The target is a DUF3168 domain-containing protein from a Methylobacteriaceae bacterium. Its site is a stretch of beta strands and neighbouring loops, where hydrophobic side chains lie among charged ones.

Target sequence: MIVDDATLDWLAALRAHLVADAALASIVGTDPASGAVKIFNRPPAHTALPYISFGDTAQRAFSTSDSYGQEILVDVHCWAMRQSDGNQSSATGTARQMMARVEAVVHMQPDLSGDRPALTIAGRNLLLAQVVERSQLVLDPDGETNHGYLRIAALIGHG

Starting nanobody: QVQLVESGGGLAQAGGSLRLSCAASGRTSSLKSTAWFRQPPGKEREFVAAGLWGIGITYYADSVKGRFTISRDNAKNTVYLQMNSLKPEDTAVYYCAASYEFILSFDELYDYWGQGTQVTVSS

Structure prediction before any mutation:
């Protein structure tokens, strides 16, 4: 069977959903040159911390007895400055807040009692989205950038 | 809290069939996902099949598609794996896993696991 790859549609919907979340937008802020919320597929050179970027993707077909769909993985990377004391926001604290908020806003379970899509993809049937991996936070070699990622899986049915 | 017990493993000939059962006890009425994983000798555990109950989706690894079927009997709180057209490469310890959430093919997300049942397929 041929599966129409929904990866680009999922990336676009995921970015739009994350950008629209006011709490996440407040944490990452906007790029002063473009005015855009700092959630990027590919961040501009020298983007000021904090920001979010997308990483690797993978796609795998799934099937039922009479139908099929797609499972799509996307890595969402959170980048922040380190923090030097325990009573203020920190790069460790900020990156942790970003990861927690991304997870809260992308988690989507089917609701059997009704139509409850938290996120939609035009022309696609998004059935669920969930975080399947959470990295540890690590300092980058510059000693100033705290970095982590979430791996998000989406199940997209045919139709 | 849920307890899972697999049964139905054993020895089969290539081309034969086996039916595995995963009996659940405890707080079972809210389980949304059940999956089968297997660990072949000397290899890492791999996904076989999952049921996302209530939304009518079953999901299979490519290697078993068309040969294996996952199903559920709600009255018995039991999930089955019907294994047809068995091949020697299906030899593995088969594990049942379950969750109160809809979970995809990632074993790290399943909270409850059985002890496993051995399936051996001879040529």
């Amino acid at each position: 069977m041929i599966v129409d790859d929904a990866t680009l549609d999922w990336l676009a919907a995921l970015r739009a959903h994350l950008v629209a979340d006011a709490a996440l937008a407040s944490i990452v802020g906007t790029d002063p040159a473009s005015g855009a919320v700092k959630i990027f597929n590919r961040p501009p050179a020298h983007t000021a911390l904090p920001y979010i970027s997308f990483g690797d993707t993978a796609q795998r077909a799934f099937s039922t007895s009479d139908s099929y769909g797609q499972e799509i993985l996307v890595d969402v990377h959170c980048w922040a400055m380190r923090q030097s004391d325990g009573n203020q926001s920190s790069a460790t604290g900020t990156a942790r807040q970003m990861m927690a908020r991304v997870e809260a806003v992308v988690h989507m379970q089917p609701d059997l009692s009704g139509d409850r899509p938290a996120l939609t993809i035009a022309g696609r049937n998004l059935l669920l989205a969930q975080v399947v991996e959470r990295s540890q936070l690590v300092l980058d070699p510059d000693g100033e950038t705290n970095h982590g990622y979430l791996r998000i899986a989406a199940l997209i049915g045919h139709g | 809290q849920v307890q899972l017990v697999e049964s139905g493993g054993g020895l089969a000939q290539a081309g034969g069939s086996l039916r595995l059962s995963c009996a659940a006890s405890g707080r079972t009425s809210s389980l949304k996902s059940t999956a089968w994983f297997r660990q072949p000798p000397g290899k890492e555990r791999e996904f076989v099949a999952a049921g996302l109950w209530g939304i009518g989706i079953t999901y299979y690894a490519d290697s078993v598609k068309g040969r294996f079927t996952i199903s559920r009997d709600n009255a018995k709180n039991t999930v089955y794996l019907q294994m047809n057209s068995l091949k020697p490469e299906d030899t593995a310890v088969y594990y049942c896993a379950a969750s109160y959430e809809f979970i995809l093919s990632f074993d790290e997300l399943y909270d409850y696991w059985g002890q496993g049942t051995q399936v051996t397929v001879s040529s």

Numbering runs sequentially along each chain and follows no antibody scheme. All structures and binding effects here were computed, not measured, and may be mistaken.

At the start, the binder's CDR3 loop laid Phe102, Leu104, Phe106 and Leu109 against the target, while its Ser105 and CDR2 residue Tyr59 hydrogen-bonded to target Arg60 and Glu71. Each round made replacements in the parent sequence, meaning the best design up to that point.

Round 1, Glu101Asn/Leu104Val in CDR3, was predicted to boost binding greatly. Leu104 had touched target Glu71, Leu128 and Leu155, with a backbone hydrogen bond to Gln130. Valine traded target Leu128 for Phe62, and its backbone bonded to Glu71 instead, suggesting that the shorter side chain let the loop settle differently. Binder position 101 lost its negative charge but stayed peripheral. Either replacement could have been responsible, and both were carried forward.

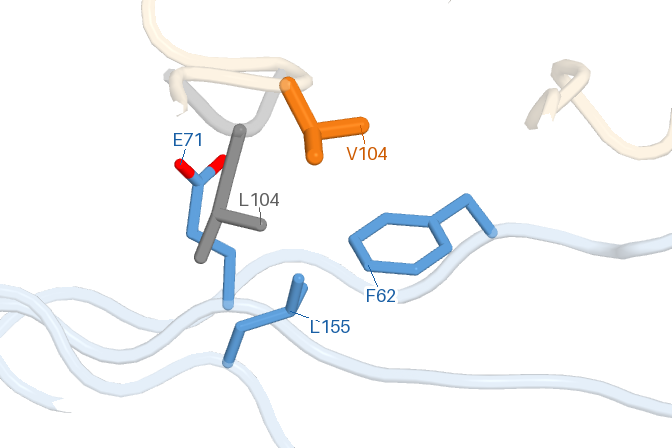
Leu104Val near target Phe62, Glu71 and Leu155, with the old binder laid onto the new pose, the old side chain gray, the new one orange and target residues blue. These views use one predicted model apiece and draw its polar contacts as dashes; some don't hold up in repeat predictions, and the text doesn't count them.

In round 2, Ile55Leu/Leu109Tyr scored below the parent sequence. Binder position 55, in CDR2, only grazed target Leu128 either way. Leu109 had rested on target Leu73, Val132 and Glu133; tyrosine left Leu73 and hydrogen-bonded to Glu133 and Arg151. Those polar bonds may not have repaid the lost hydrophobic packing.

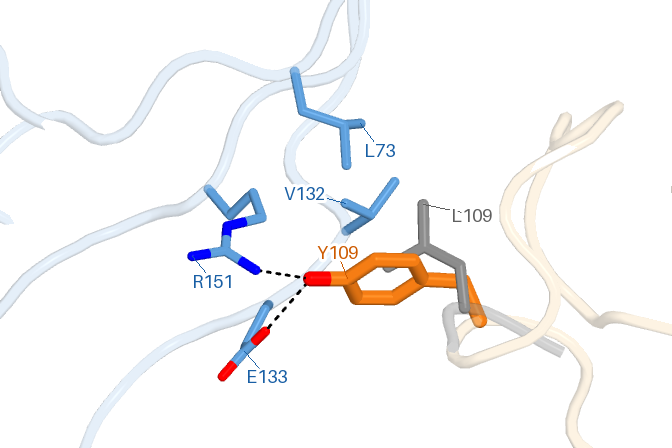
Leu109Tyr beside target Leu73, Val132, Glu133 and Arg151.

Round 3 tried Thr58Leu/Leu109Trp, which was predicted to bind far worse. Thr58, in CDR2, had only skimmed target Ser63 and Thr64, so bulky tryptophan at the more engaged position 109 is the likelier cause. The complex could not be modelled reliably, leaving that a guess.

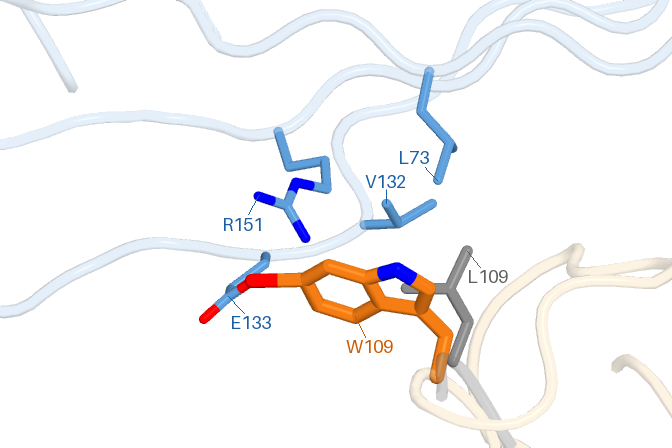
Leu109Trp with target Leu73, Val132, Glu133 and Arg151.

With Ile55Leu/Phe102Tyr/Ser105Ala in round 4, predicted affinity was higher. Ala105 gave up serine's side-chain hydrogen bond to target Glu71, but kept the backbone bonds to Arg60 and Glu71 and added contact with Phe62. A methyl group may suit that aromatic neighbour better than a hydroxyl does. Binder Tyr102 reproduced phenylalanine's contacts with target Leu128 and Gln130, and Leu55 made no lasting contact. All three entered the parent sequence, their separate contributions unknown.

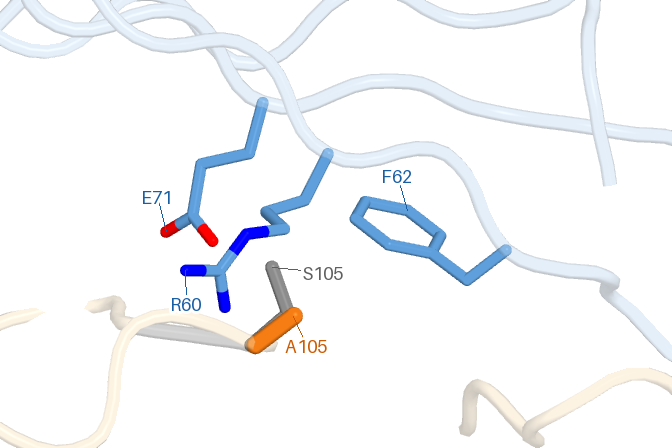
Ser105Ala among target Arg60, Phe62 and Glu71.

Round 5, Tyr59Ile/Val104Ile, was predicted to weaken binding. Binder Tyr59 by now lay across target Phe62, Thr64 and Leu155, whereas isoleucine reached only Phe62. Ile104 picked up target Leu155, but binder Ala105 lost touch with Phe62. A larger residue at 104 apparently could not substitute for the ring's broad coverage.

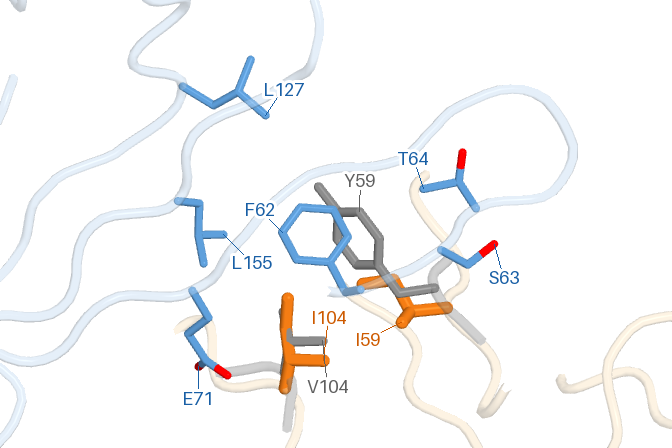
Tyr59Ile and Val104Ile near target Phe62, Thr64, Glu71 and Leu155.

Tyr102His/Phe106Leu, in round 6, scored far below the parent sequence. His102 preserved the contacts with target Leu128 and Gln130. The bigger change was at binder Phe106, which had spanned target Ala58, Gln59, Arg60, Glu71 and Leu73. Leucine held only Arg60 and Glu71, and binder Ala105 again parted from target Phe62. The smaller footprint plausibly outweighed a new backbone bond to Glu71.

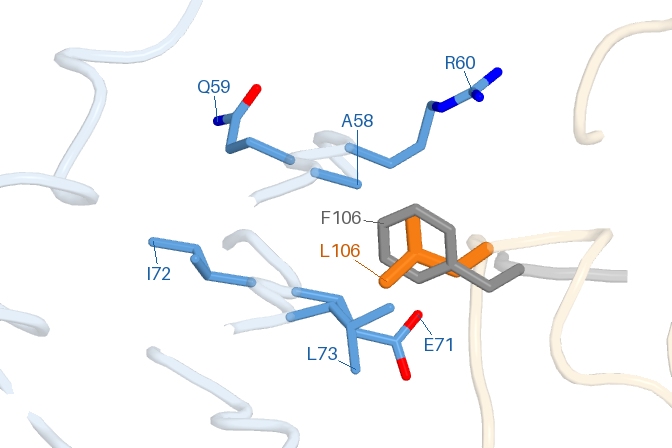
Phe106Leu against target Ala58, Gln59, Arg60, Glu71 and Leu73.

Round 7 brought Asn101Leu/Phe106His, and predicted affinity was lower. The contacts do not readily explain this. His106 covered the same target residues as phenylalanine and hydrogen-bonded to Glu71, Leu101 met target Val132, and binder Asp107 gained a salt bridge to target Arg60. Only Ala105's contact with target Phe62 disappeared. Burying a more polar ring may have carried a cost.

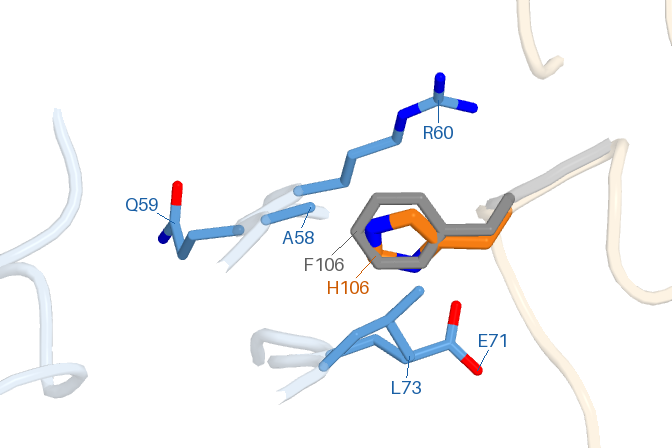
Phe106His with target Ala58, Gln59, Arg60, Glu71 and Leu73.

In round 8, Thr58Asn/Asn101Thr/Leu109Trp was predicted to diminish binding sharply. No dependable arrangement of the two proteins emerged. Of the replaced binder residues, only Leu109 had been well seated, on target Leu73 and Val132. Suspicion again fell on tryptophan, though it was not tested alone.

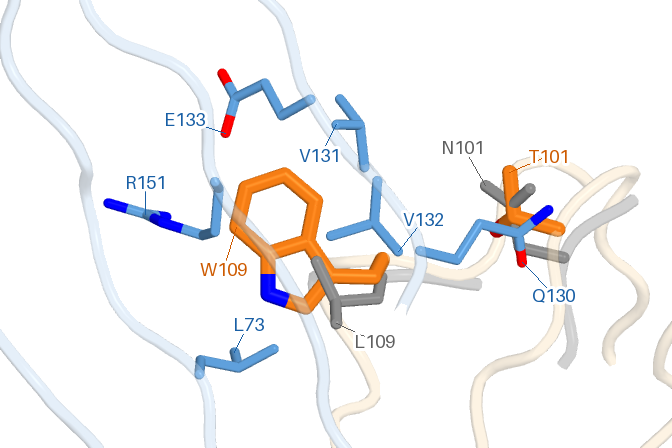
Leu109Trp and Asn101Thr near target Leu73, Gln130, Val132 and Glu133.

Round 9, Tyr102Asp/Phe106Ile/Leu109Ala, was predicted to bind much worse. The new contacts were too uncertain to read. The old side chains had covered target Leu128, Leu73 and Val132, among others, so removing that much nonpolar surface at once probably left CDR3 little to hold on with.

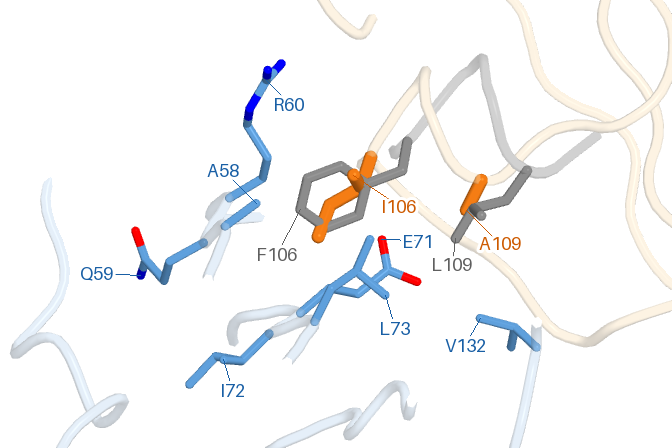
Phe106Ile and Leu109Ala near target Arg60, Glu71, Leu73 and Val132.

Tyr59Gly/Ala105Gly/Phe106Leu scored below the parent sequence in round 10. Gly59 merely brushed target Phe62 and Ser63, Gly105 kept its backbone bonds but no longer pressed on Arg60 or Phe62, and Leu106 touched only Glu71. Binder framework residue Lys65 also lost target Ser65. Thinner packing, perhaps with glycine's added flexibility, could account for the drop.

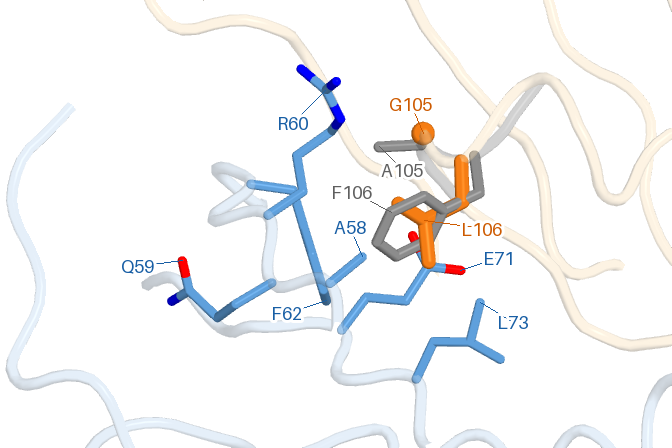
Phe106Leu and Ala105Gly beside target Arg60, Phe62, Glu71 and Leu73.

Round 11 introduced Thr58Glu/Asn101Lys, which was predicted to strengthen binding. Asn101 had hardly reached target Gln130 and Val132, while lysine settled against Val132, possibly using the hydrocarbon stretch of its long side chain. Glu58 remained at the fringe, by target Ser63 and Thr64. The new charges might have mattered too, although neither formed a salt bridge with the target. Both replacements joined the parent sequence.

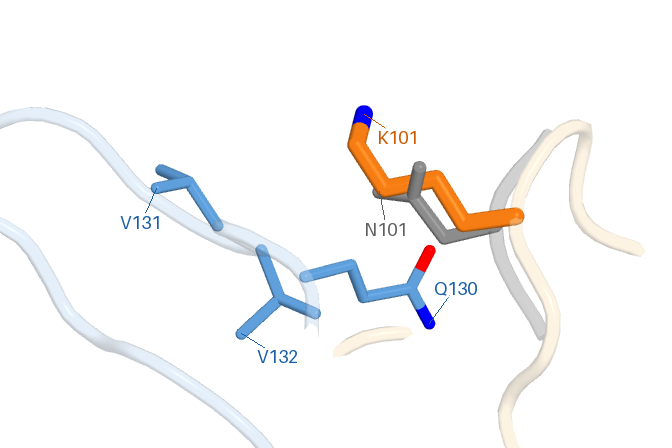
Asn101Lys next to target Gln130, Val131 and Val132.

For round 12, Tyr102Gly/Ile103His/Val104Met, predicted affinity was far lower. These consecutive binder residues had rested on target Leu128, on Val132, and on Phe62 and Glu71, respectively. The variant could not be placed with confidence, so the lost ring, the added polarity and the longer side chain all remained possible causes.

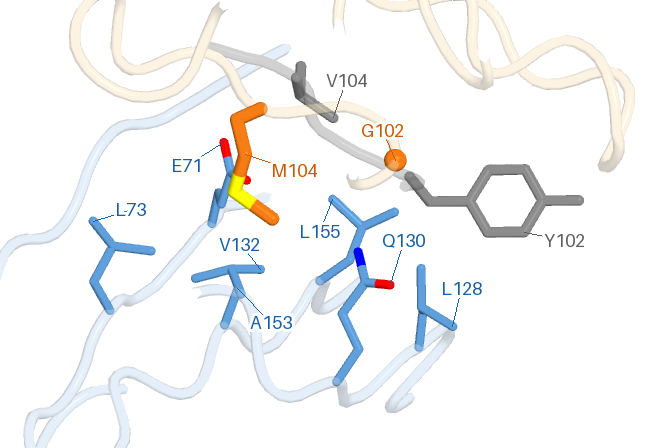
Val104Met and Tyr102Gly near target Glu71, Leu128, Gln130 and Leu155.

In round 13, Lys101Phe/Val104His was predicted to weaken binding greatly. There was no trustworthy structure to inspect. Histidine may have been too large or too polar for valine's spot by target Phe62 and Glu71, though phenylalanine could also have disturbed the contact with target Val132.

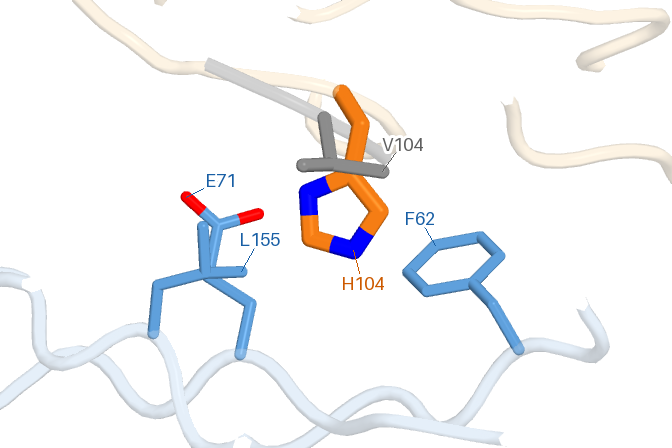
Val104His beside target Phe62, Glu71 and Leu155.

Round 14, Tyr102Gln/Val104Phe, scored far below the parent sequence. Its binding geometry was likewise unresolved. Glutamine removed the ring that had lain on target Leu128, and phenylalanine added bulk where valine had met Phe62 and Glu71. The result was consistent with limited room at binder position 104, without proving it.

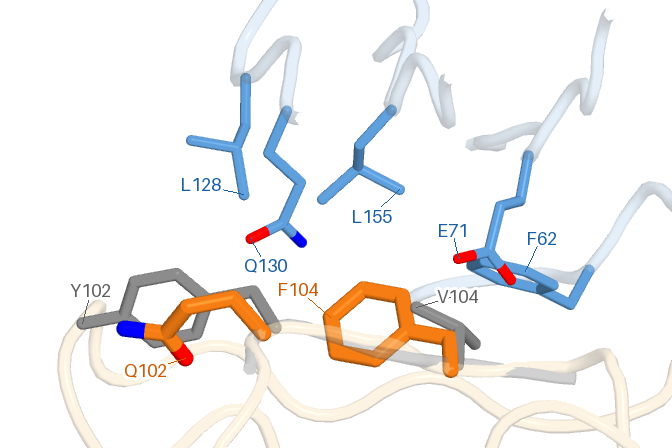
Val104Phe and Tyr102Gln with target Phe62, Glu71, Leu128, Gln130 and Leu155.

Tyr59Leu/Phe106Ile, in round 15, was predicted to diminish binding substantially. Leu59 kept target Phe62 and Thr64 but lost Leu155. Ile106 gained a backbone bond to target Glu71 but fell short of Ala58 and Gln59, and binder Ala105 came off Phe62. Both new side chains were hydrophobic, which suggests that the reach and flat shape of one or both rings mattered.

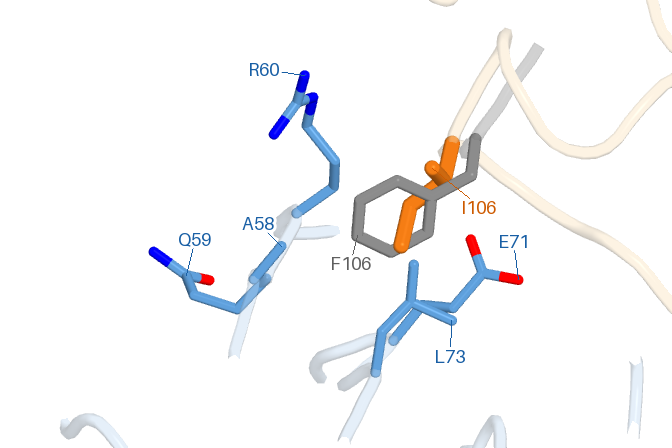
Phe106Ile against target Ala58, Gln59, Arg60, Glu71 and Leu73.

Round 16 tried Tyr59Phe/Phe106Tyr, and the variant was predicted to bind far worse. Without its hydroxyl, binder residue 59 lost target Leu155. Tyr106 hydrogen-bonded to the target backbone at Ala58, Gln59, Arg60 and Glu71, but no longer packed against Gln59, and binder Ala105 lost Phe62. These shifts hardly explain so large a drop. Stripping water from the new hydroxyl may have been costly, or the hydroxyl at 59 may have been important.

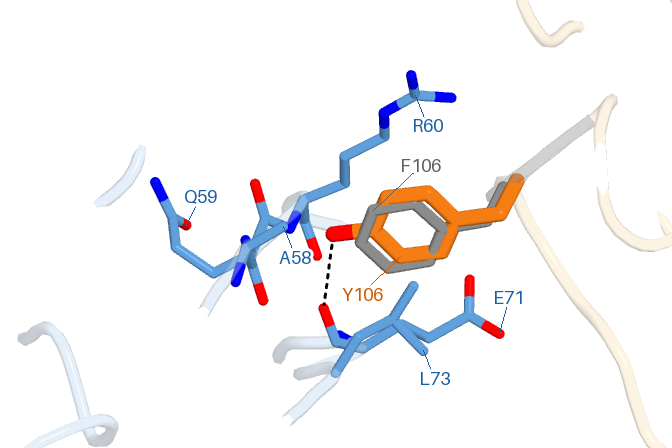
Phe106Tyr among target Ala58, Gln59, Arg60, Glu71 and Leu73.

The best design overall came from round 11 and differed from the start by Ile55Leu/Thr58Glu/Glu101Lys/Phe102Tyr/Leu104Val/Ser105Ala. It was predicted to bind far better than the starting nanobody, with a confidently modelled interface.

Final sequence: QVQLVESGGGLAQAGGSLRLSCAASGRTSSLKSTAWFRQPPGKEREFVAAGLWGLGIEYYADSVKGRFTISRDNAKNTVYLQMNSLKPEDTAVYYCAASYKYIVAFDELYDYWGQGTQVTVSS

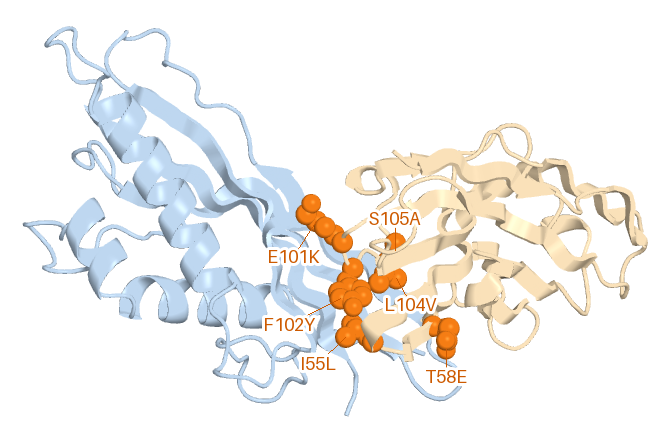
The whole final complex, with the target pale blue, the binder pale orange and side chains that differ from the start as orange spheres.

Against this target, the predictions favor a largely hydrophobic CDR3 whose backbone supplies the hydrogen bonds to target Arg60, Glu71 and Gln130. At its centre they favor small nonpolar residues, Val104 and Ala105, against target Phe62, followed by Phe106 stretching from target Ala58 to Leu73. Around that core they favor an aromatic residue at 102 on target Leu128, with binder Lys101, Ile103 and Leu109 gathered about target Val132. Outside CDR3, binder Tyr59 covered target Phe62, Thr64 and Leu155, while framework Tyr60 and Lys65 held target Ser63.

The predictions argue against enlarging binder residue 104, putting a large aromatic at 109, removing the ring at 102, or replacing Tyr59 and Phe106, even with close relatives. Because replacements always came in groups, each of these preferences is an inference. Taken together, they favor preserving close nonpolar fit over adding side-chain hydrogen bonds, which repeatedly appeared in designs with lower predicted affinity.